# Designing a nanobody for an L7ae-like ribosomal protein

The target is the 50S ribosomal protein L7ae-like protein from Bacillota.

Target sequence: MYKKNMDKEKLEQMLNTSSKVVGSKQVLKGISDSTVRCVIVASDADAQIKKRIVAQAKAYGVEIVYVASKKRLGESAGVEVSAAAVGIVEAKA

Starting nanobody, numbered sequentially along the chain: QVQLVESGGGLVQAGGSLRLACIASGRTFSTQAMAWFRQAPGKEREFVAAIYWITGITYYGESVKGRFTISRDNAKNTVYLQMNRLKPEDTAVYFCAAAKGAYNINSPASVYDFWGQGTQVTVSS

Here is the predicted structure of the unmutated complex.
């Protein structure tokens, strides 16, 4: 499995320059319909949710990046709550 | 369905620098990563460096770490290889490659789905 934790500044830059979907349900859907190009997963997310997202991303060849916490991921994605996962839909120029 | 065109190769003295570029066209949205490989006469194709389009995370071959830098410009669908402190041992044809999948991209060439024609780099002593 490919793993790398991304620091907060790089995470925020990527999220601010990209369209995205937030939450495990939307991320799983986006992997299967090929709209999500990269998945960001919180390391402290529920183990079953992480396992499902990781398995689907691997099956579809989609890049996975880890961040330390759901709280940080939610904050960086611009939501008021924690987020287990975020999917990058397309990179902005 | 992805086309890759390399440029920037040439002749340079040992210790010098070159910058290679690889322009991707076609269904580029289907690729996760880009890489440079090189092949010297009589040798197998060697992994040089790789980069993910989205995250910009990079990998380097052992022989080029600290001397070469891979980068990308997503708006131009272009990947670069900055080659510094060049040695005669760096003489090779350099190939740009693209992978559809995100896994094992710092591994053998078989992971890569699309290839350019290559550009010659010659480092004289």
């Amino acid at each position: 499995m490919y793993k790398k934790n991304m620091d907060k500044e790089k995470l925020e830059q990527m999220l601010n320059t990209s369209s995205k979907v937030v939450g495990s349900k939307q991320v799983l859907k986006g992997i299967s319909d090929s709209t999500v190009r990269c998945v960001i997963v919180a390391s402290d997310a529920d183990a079953q949710i992480k396992k499902r997202i990781v398995a689907q991303a691997k099956a579809y060849g989609v890049e996975i990046v880890y961040v330390a916490s759901k709280k940080r991921l939610g904050e960086s994605a611009g939501v008021e709550v924690s987020a287990a996962a975020v999917g990058i839909v397309e990179a902005k120029a | 369905q992805v086309q890759l065109v390399e440029s920037g190769g040439g002749l340079v003295q040992a210790g010098g620098s070159l910058r290679l570029a690889c322009i991707a066209s076609g269904r580029t949205f289907s690729t996760q990563a880009m890489a440079w490989f090189r092949q010297a006469p009589g040798k197998e194709r060697e992994f040089v460096a790789a980069i993910y389009w989205i995250t910009g995370i990079t990998y380097y071959g052992e022989s080029v770490k600290g001397r070469f830098t891979i980068s990308r410009d997503n708006a131009k669908n272009t990947v670069y290889l900055q080659m510094n402190r060049l040695k005669p041992e760096d003489t090779a044809v350099y190939f740009c490659a693209a992978a559809k999948g995100a896994y094992n991209i710092n591994s053998p060439a078989s992971v890569y789905d699309f290839w350019g024609q290559g550009t010659q780099v010659t480092v004289s002593s």

All structures and binding outcomes here are computed predictions, and none has been measured in an experiment.

## The binder's CDR1 and outlying positions

Design 1. What does F29R, in CDR1, do to the starting binder?

Prediction: Binding is much weaker. F29 only grazes the target's R37, and with arginine the model cannot place the binder reliably. The ring may support the loop's shape, and a positive charge near R37 may also be unwelcome.

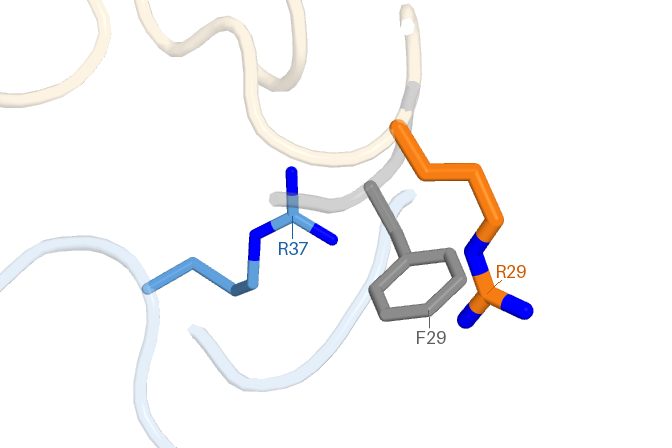
F29R beside target R37, with the old side chain in gray, the new one in orange and target residues in blue. The close-ups each come from a single predicted structure, whose polar contacts are dashed; only those that persist from model to model count as bonds in the text.

Design 2. What happens when F29R is paired with Y103Q in CDR3?

Prediction: Affinity decreases sharply, and no dependable pose emerges. The binder's Y103 originally lies against target Y2, K58, G61 and V62 and hydrogen-bonds to the V62 backbone. Glutamine lacks its broad ring, but F29R alone is already very damaging, so the cost of Y103Q is unknown.

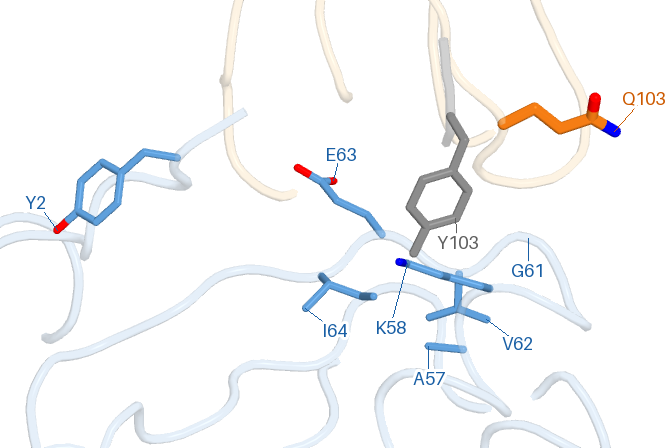
Y103Q among target Y2, K58, G61, V62 and their neighbors.

Design 3. How does the CDR1 edit T31I fare?

Prediction: This is expected to be a far weaker binder, with an uncertain pose. T31 makes a backbone hydrogen bond to target R37, which isoleucine could also form in principle. The contacts leave the loss unexplained, though the threonine hydroxyl may help shape the loop.

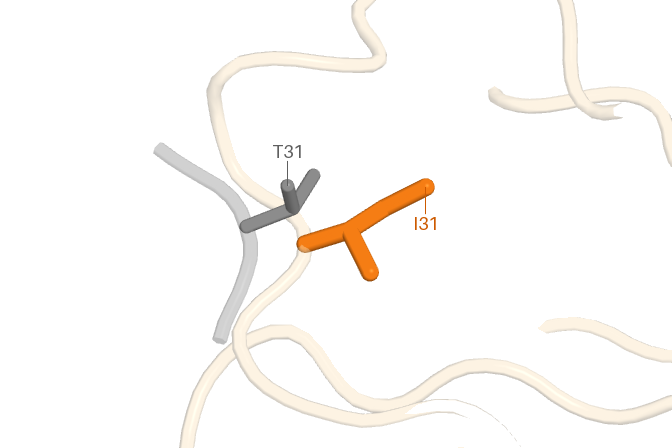
T31I, with no target residue near enough to be drawn.

Design 4. What follows from Y59F in CDR2?

Prediction: Binding is weaker. Y59 just brushes the target's Y2, and the phenylalanine variant has no reliable placement. Only a hydroxyl is removed, so that group seems useful, although so faint a contact does not show why.

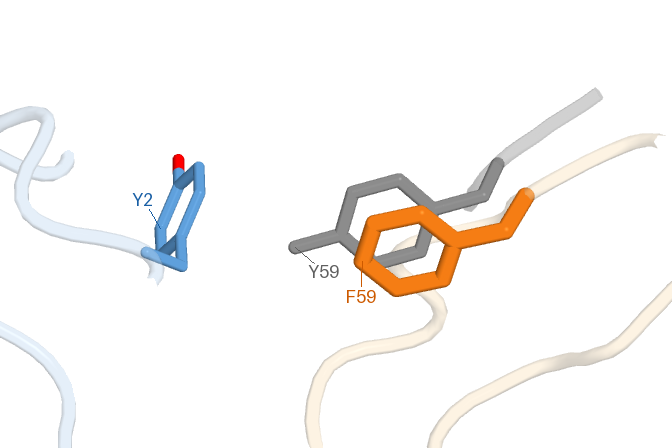
Y59F near target Y2.

Design 5. What is the effect of F29S together with A109P in CDR3?

Prediction: The effect is strongly negative, leaving the pose in doubt. Serine removes the ring that grazes target R37, while proline constrains the backbone at a position with no lasting target contact. Either edit could disturb a loop from within the binder.

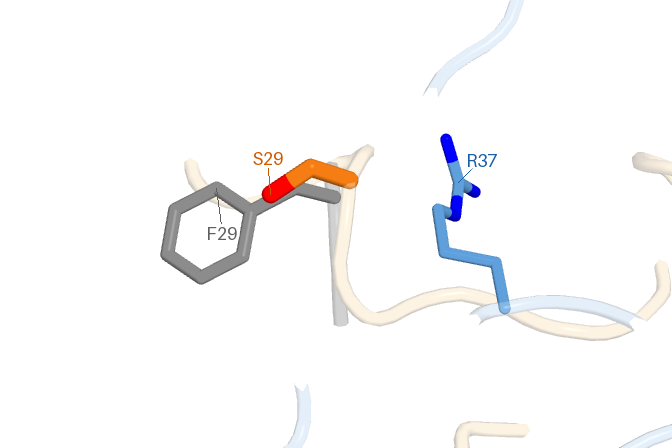
F29S near target R37, with the variant laid onto the earlier design's pose.

Design 6. How does the binder respond to Y59R plus K100S in CDR3?

Prediction: Affinity falls steeply, and the model finds no convincing complex. The original residues make only glancing contacts, Y59 with target Y2 and K100 with target G61. Both replacements tried at position 59 accompany a loss, but K100S may contribute here.

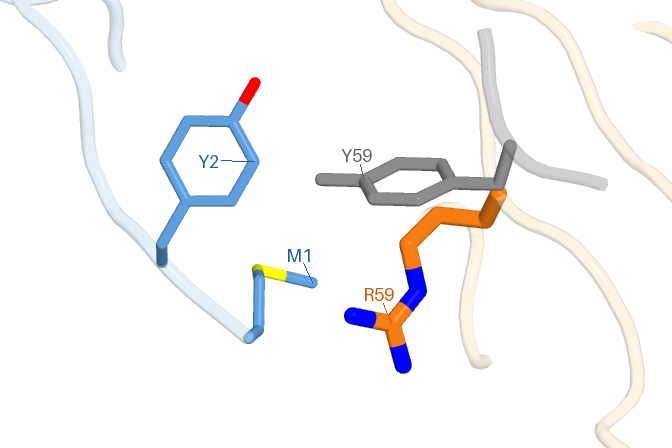
Y59R beside target M1 and Y2.

## CDR2 and CDR3 around the target's E63

Design 7. What do the neighboring CDR2 edits I54W and T55K do?

Prediction: Binding is far weaker, with no trustworthy pose. I54 rests against target R37 and C38, while T55 touches target M6 and E63 and hydrogen-bonds to the latter. Lysine might seem a natural partner for that glutamate, but both replacements are much larger and may crowd the site. Their effects cannot be separated.

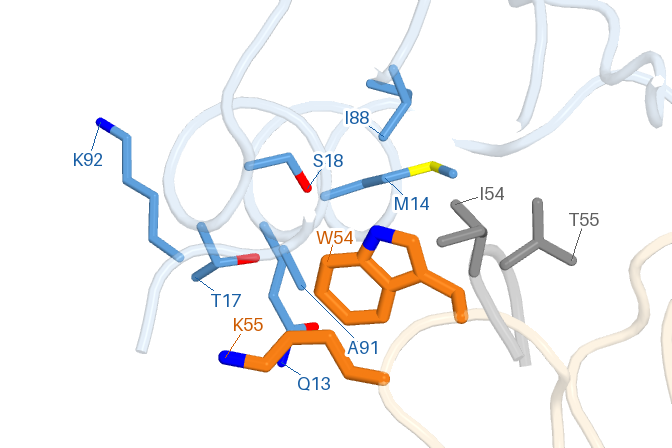
I54W and T55K with target M14, T17, I88 and nearby residues.

Design 8. What does Y103R do as a single edit?

Prediction: The effect is large and negative, and the binder's placement becomes uncertain. This time the loss belongs to position 103 alone. Tyrosine's flat ring probably suits the surface formed by target Y2, K58, G61 and V62 better than a flexible arginine, which also brings positive charge toward K58.

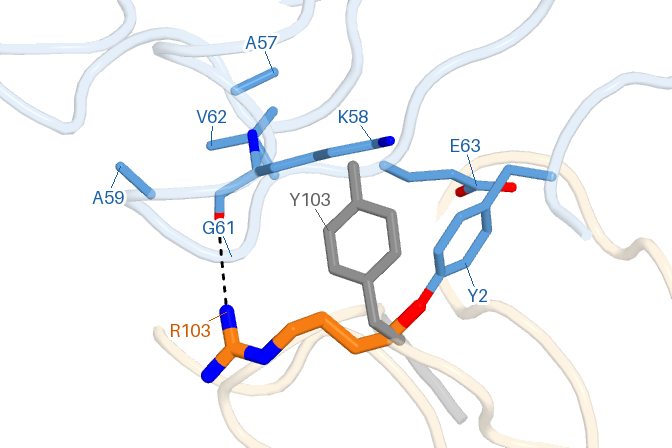
Y103R among target Y2, K58, G61, V62 and E63.

Design 9. How do W53E and I54D in CDR2 change the outcome?

Prediction: A much weaker binder is expected, and its pose is unresolved. W53 lightly touches target R37, and I54 sits against R37 and C38. Acidic residues could pair with the arginine, but these edits remove two hydrophobic side chains and add negative charge near target E63. Either change could outweigh that attraction.

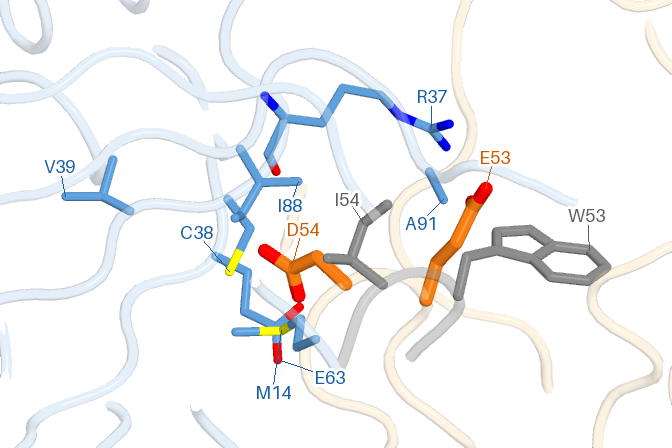
W53E and I54D near target R37, C38 and E63, with the variant laid onto the earlier design's pose.

Design 10. What comes of T55S in CDR2?

Prediction: Affinity increases greatly, and this design becomes the current lead. Serine keeps the hydrogen bond to target E63 but gives up threonine's packing against M6 and E63. Elsewhere, the binder's Y103 gains contact with target M1. Removing a methyl group may let the binder settle more comfortably while keeping the useful hydroxyl.

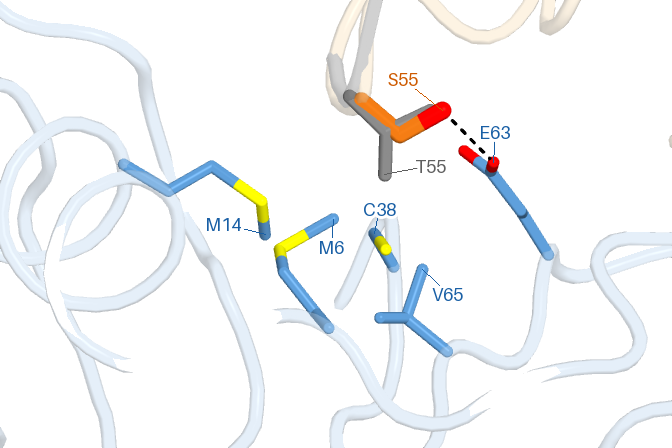
T55S among target M6, M14, C38, E63 and V65.

Design 11. With S55 carried forward, what do I57M in CDR2 and A102L in CDR3 do?

Prediction: Binding is much weaker than in the current lead, and no pose is well supported. I57 contacts target Y2. A102 lies against target V62 and E63, its backbone hydrogen-bonded to that of G61. Such a close approach may leave little room for leucine, although methionine could share the blame.

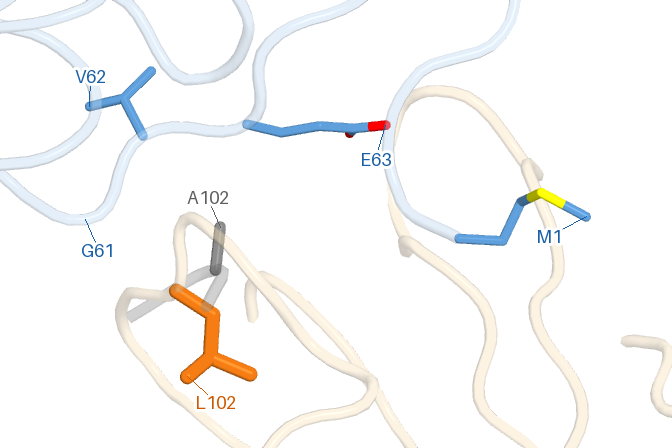
A102L beside target M1, G61, V62 and E63.

Design 12. How does S55T combined with Y103E compare with the current lead?

Prediction: The effect is negative. Threonine keeps the hydrogen bond to target E63 and restores packing on M6 and E63. Glutamate merely skims target M1 and K58, whereas Y103 covers M1, A57, K58, G61 and V62 and hydrogen-bonds to the V62 backbone. That lost coverage plausibly hurts, but undoing the favorable T55S edit could also explain the decline.

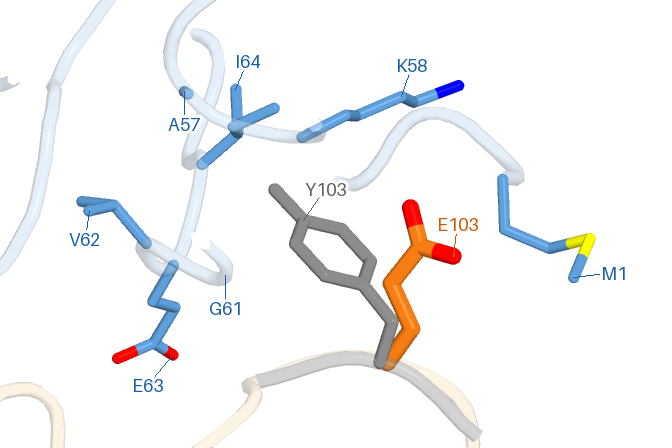
Y103E among target M1, A57, K58, G61 and V62.

## Loop positions flanking the interface

Design 13. What is the result of I57T in CDR2?

Prediction: Affinity is essentially unchanged, and the current lead keeps I57. Isoleucine's packing against target Y2 gives way to faint contacts between threonine and target K10 and E63. The Y2 contact appears dispensable in this design, or else the new contacts offset its loss.

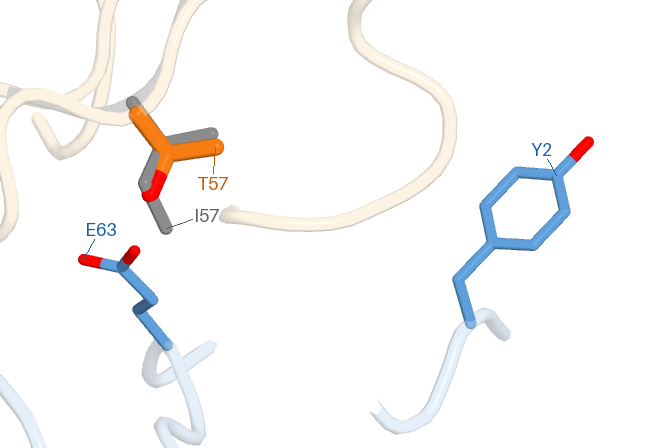
I57T near target Y2 and E63.

Design 14. What happens with F29Y in CDR1 and G101S in CDR3?

Prediction: Binding is stronger, and both edits join S55 in the current lead. Position 29, which by now makes a backbone hydrogen bond to target R37, keeps it as tyrosine. Position 101 only grazes target G61 before and after. These contacts do not explain the gain. Tyrosine preserves the aromatic ring and serine may stiffen CDR3, but neither edit can be credited alone.

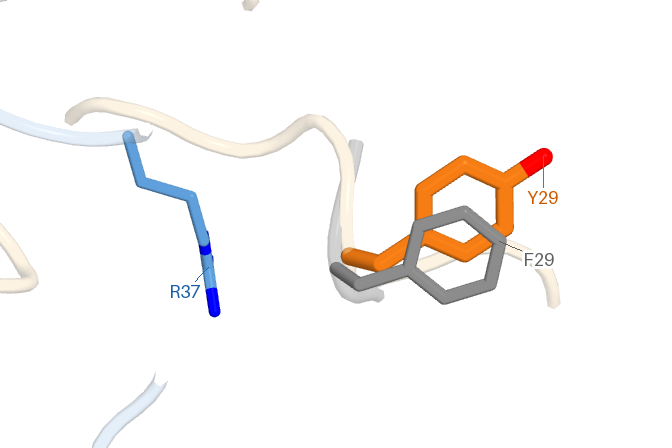
F29Y beside target R37.

Design 15. How does I57V fare in the current lead?

Prediction: Affinity decreases. In this lead I57 rests against target M6, and valine, one carbon shorter, holds no steady contact with the target. Reaching M6 may therefore matter. The similarly sized threonine is tolerated in the earlier lead, where I57 contacts Y2 instead, so the cost of shortening may depend on the surrounding design or on polarity.

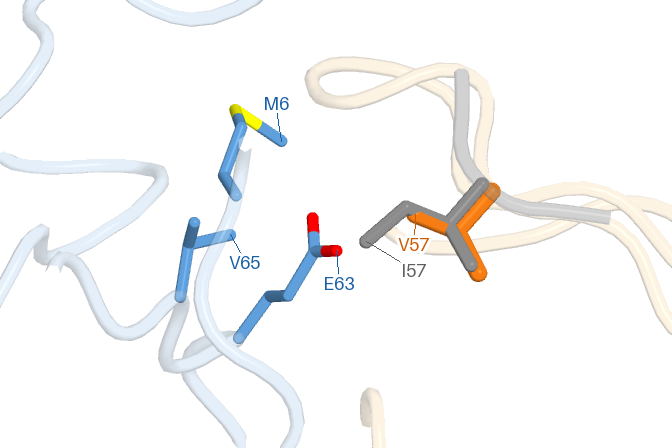
I57V near target M6, E63 and V65.

Design 16. What do Y29W in CDR1 and Y52N in CDR2 do together?

Prediction: The variant is expected to be a weaker binder. W29 retains the backbone hydrogen bond to target R37, and N52 still lies against target E63, but the binder's Y103 loses contact with target A57. A larger ring at 29 or a missing ring at 52 may shift the binder enough to loosen CDR3.

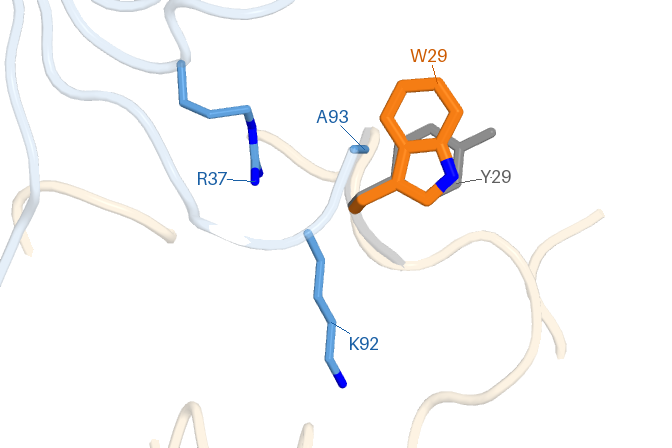
Y29W with target R37, K92 and A93.

Design 17. What is the effect of T31E in CDR1 with A102F in CDR3?

Prediction: Binding is far weaker, and the model cannot settle on a pose. T31 hydrogen-bonds through its backbone to target R37. A102 makes a backbone hydrogen bond with target G61 and lies against E63. The edits are not separated, but the result fits the earlier losses with larger residues at each position.

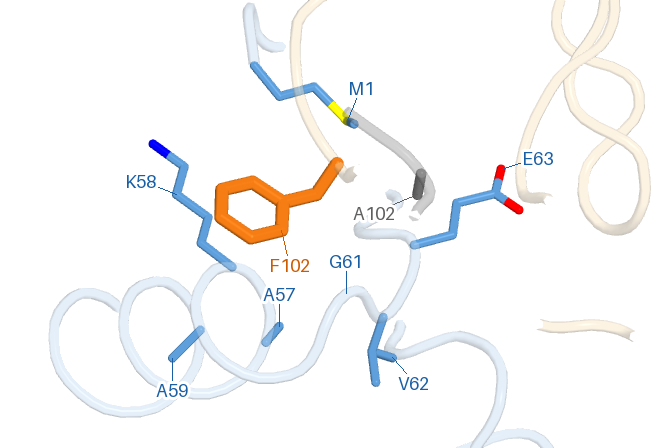
A102F among target K58, G61, V62, E63 and their neighbors.

## The whole interface

The best design overall is design 14, carrying F29Y, T55S and G101S. Its predicted binding is much stronger than that of the starting nanobody, and its modelled interface is moderately confident.

Final sequence: QVQLVESGGGLVQAGGSLRLACIASGRTYSTQAMAWFRQAPGKEREFVAAIYWISGITYYGESVKGRFTISRDNAKNTVYLQMNRLKPEDTAVYFCAAAKSAYNINSPASVYDFWGQGTQVTVSS

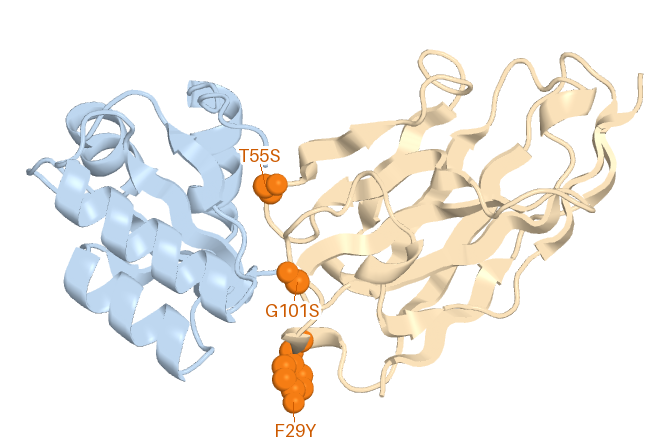
The final complex, with the target in pale blue, the binder in pale orange and side chains that differ from the start as orange spheres.

## What this target wants from a binder

The predictions favor a binder that gathers its three loops around target R37 and the G61 to E63 stretch. In CDR1, Y29 and T31 make backbone hydrogen bonds to R37, and Q32 hydrogen-bonds to the backbones of R37 and E63. Tyrosine or phenylalanine at 29 and threonine at 31 are preferred.

In CDR2, the clearest preference is for a small hydroxyl side chain at 55. In the final model, S55 hydrogen-bonds to target E63, makes a backbone hydrogen bond to K10 and touches M14. Around it, the favored design keeps Y52 against E63, hydrophobic I54 against R37, C38 and I88, and I57 against M6. Y59 is also worth retaining.

In CDR3, the predictions favor small A102, whose backbone pairs with target G61, followed by aromatic Y103, which covers M1, A57, K58, G61 and V62 and hydrogen-bonds to the V62 backbone.

The predictions disfavor extra bulk at binder positions 31, 54, 55 and 102, and charged replacements for the rings at 29 and 103, though much of this evidence comes from paired edits. Every design that introduces a charged residue has weaker predicted binding, even beside an opposite charge on the target. Close fit and well-placed hydrogen bonds appear to suit this surface better.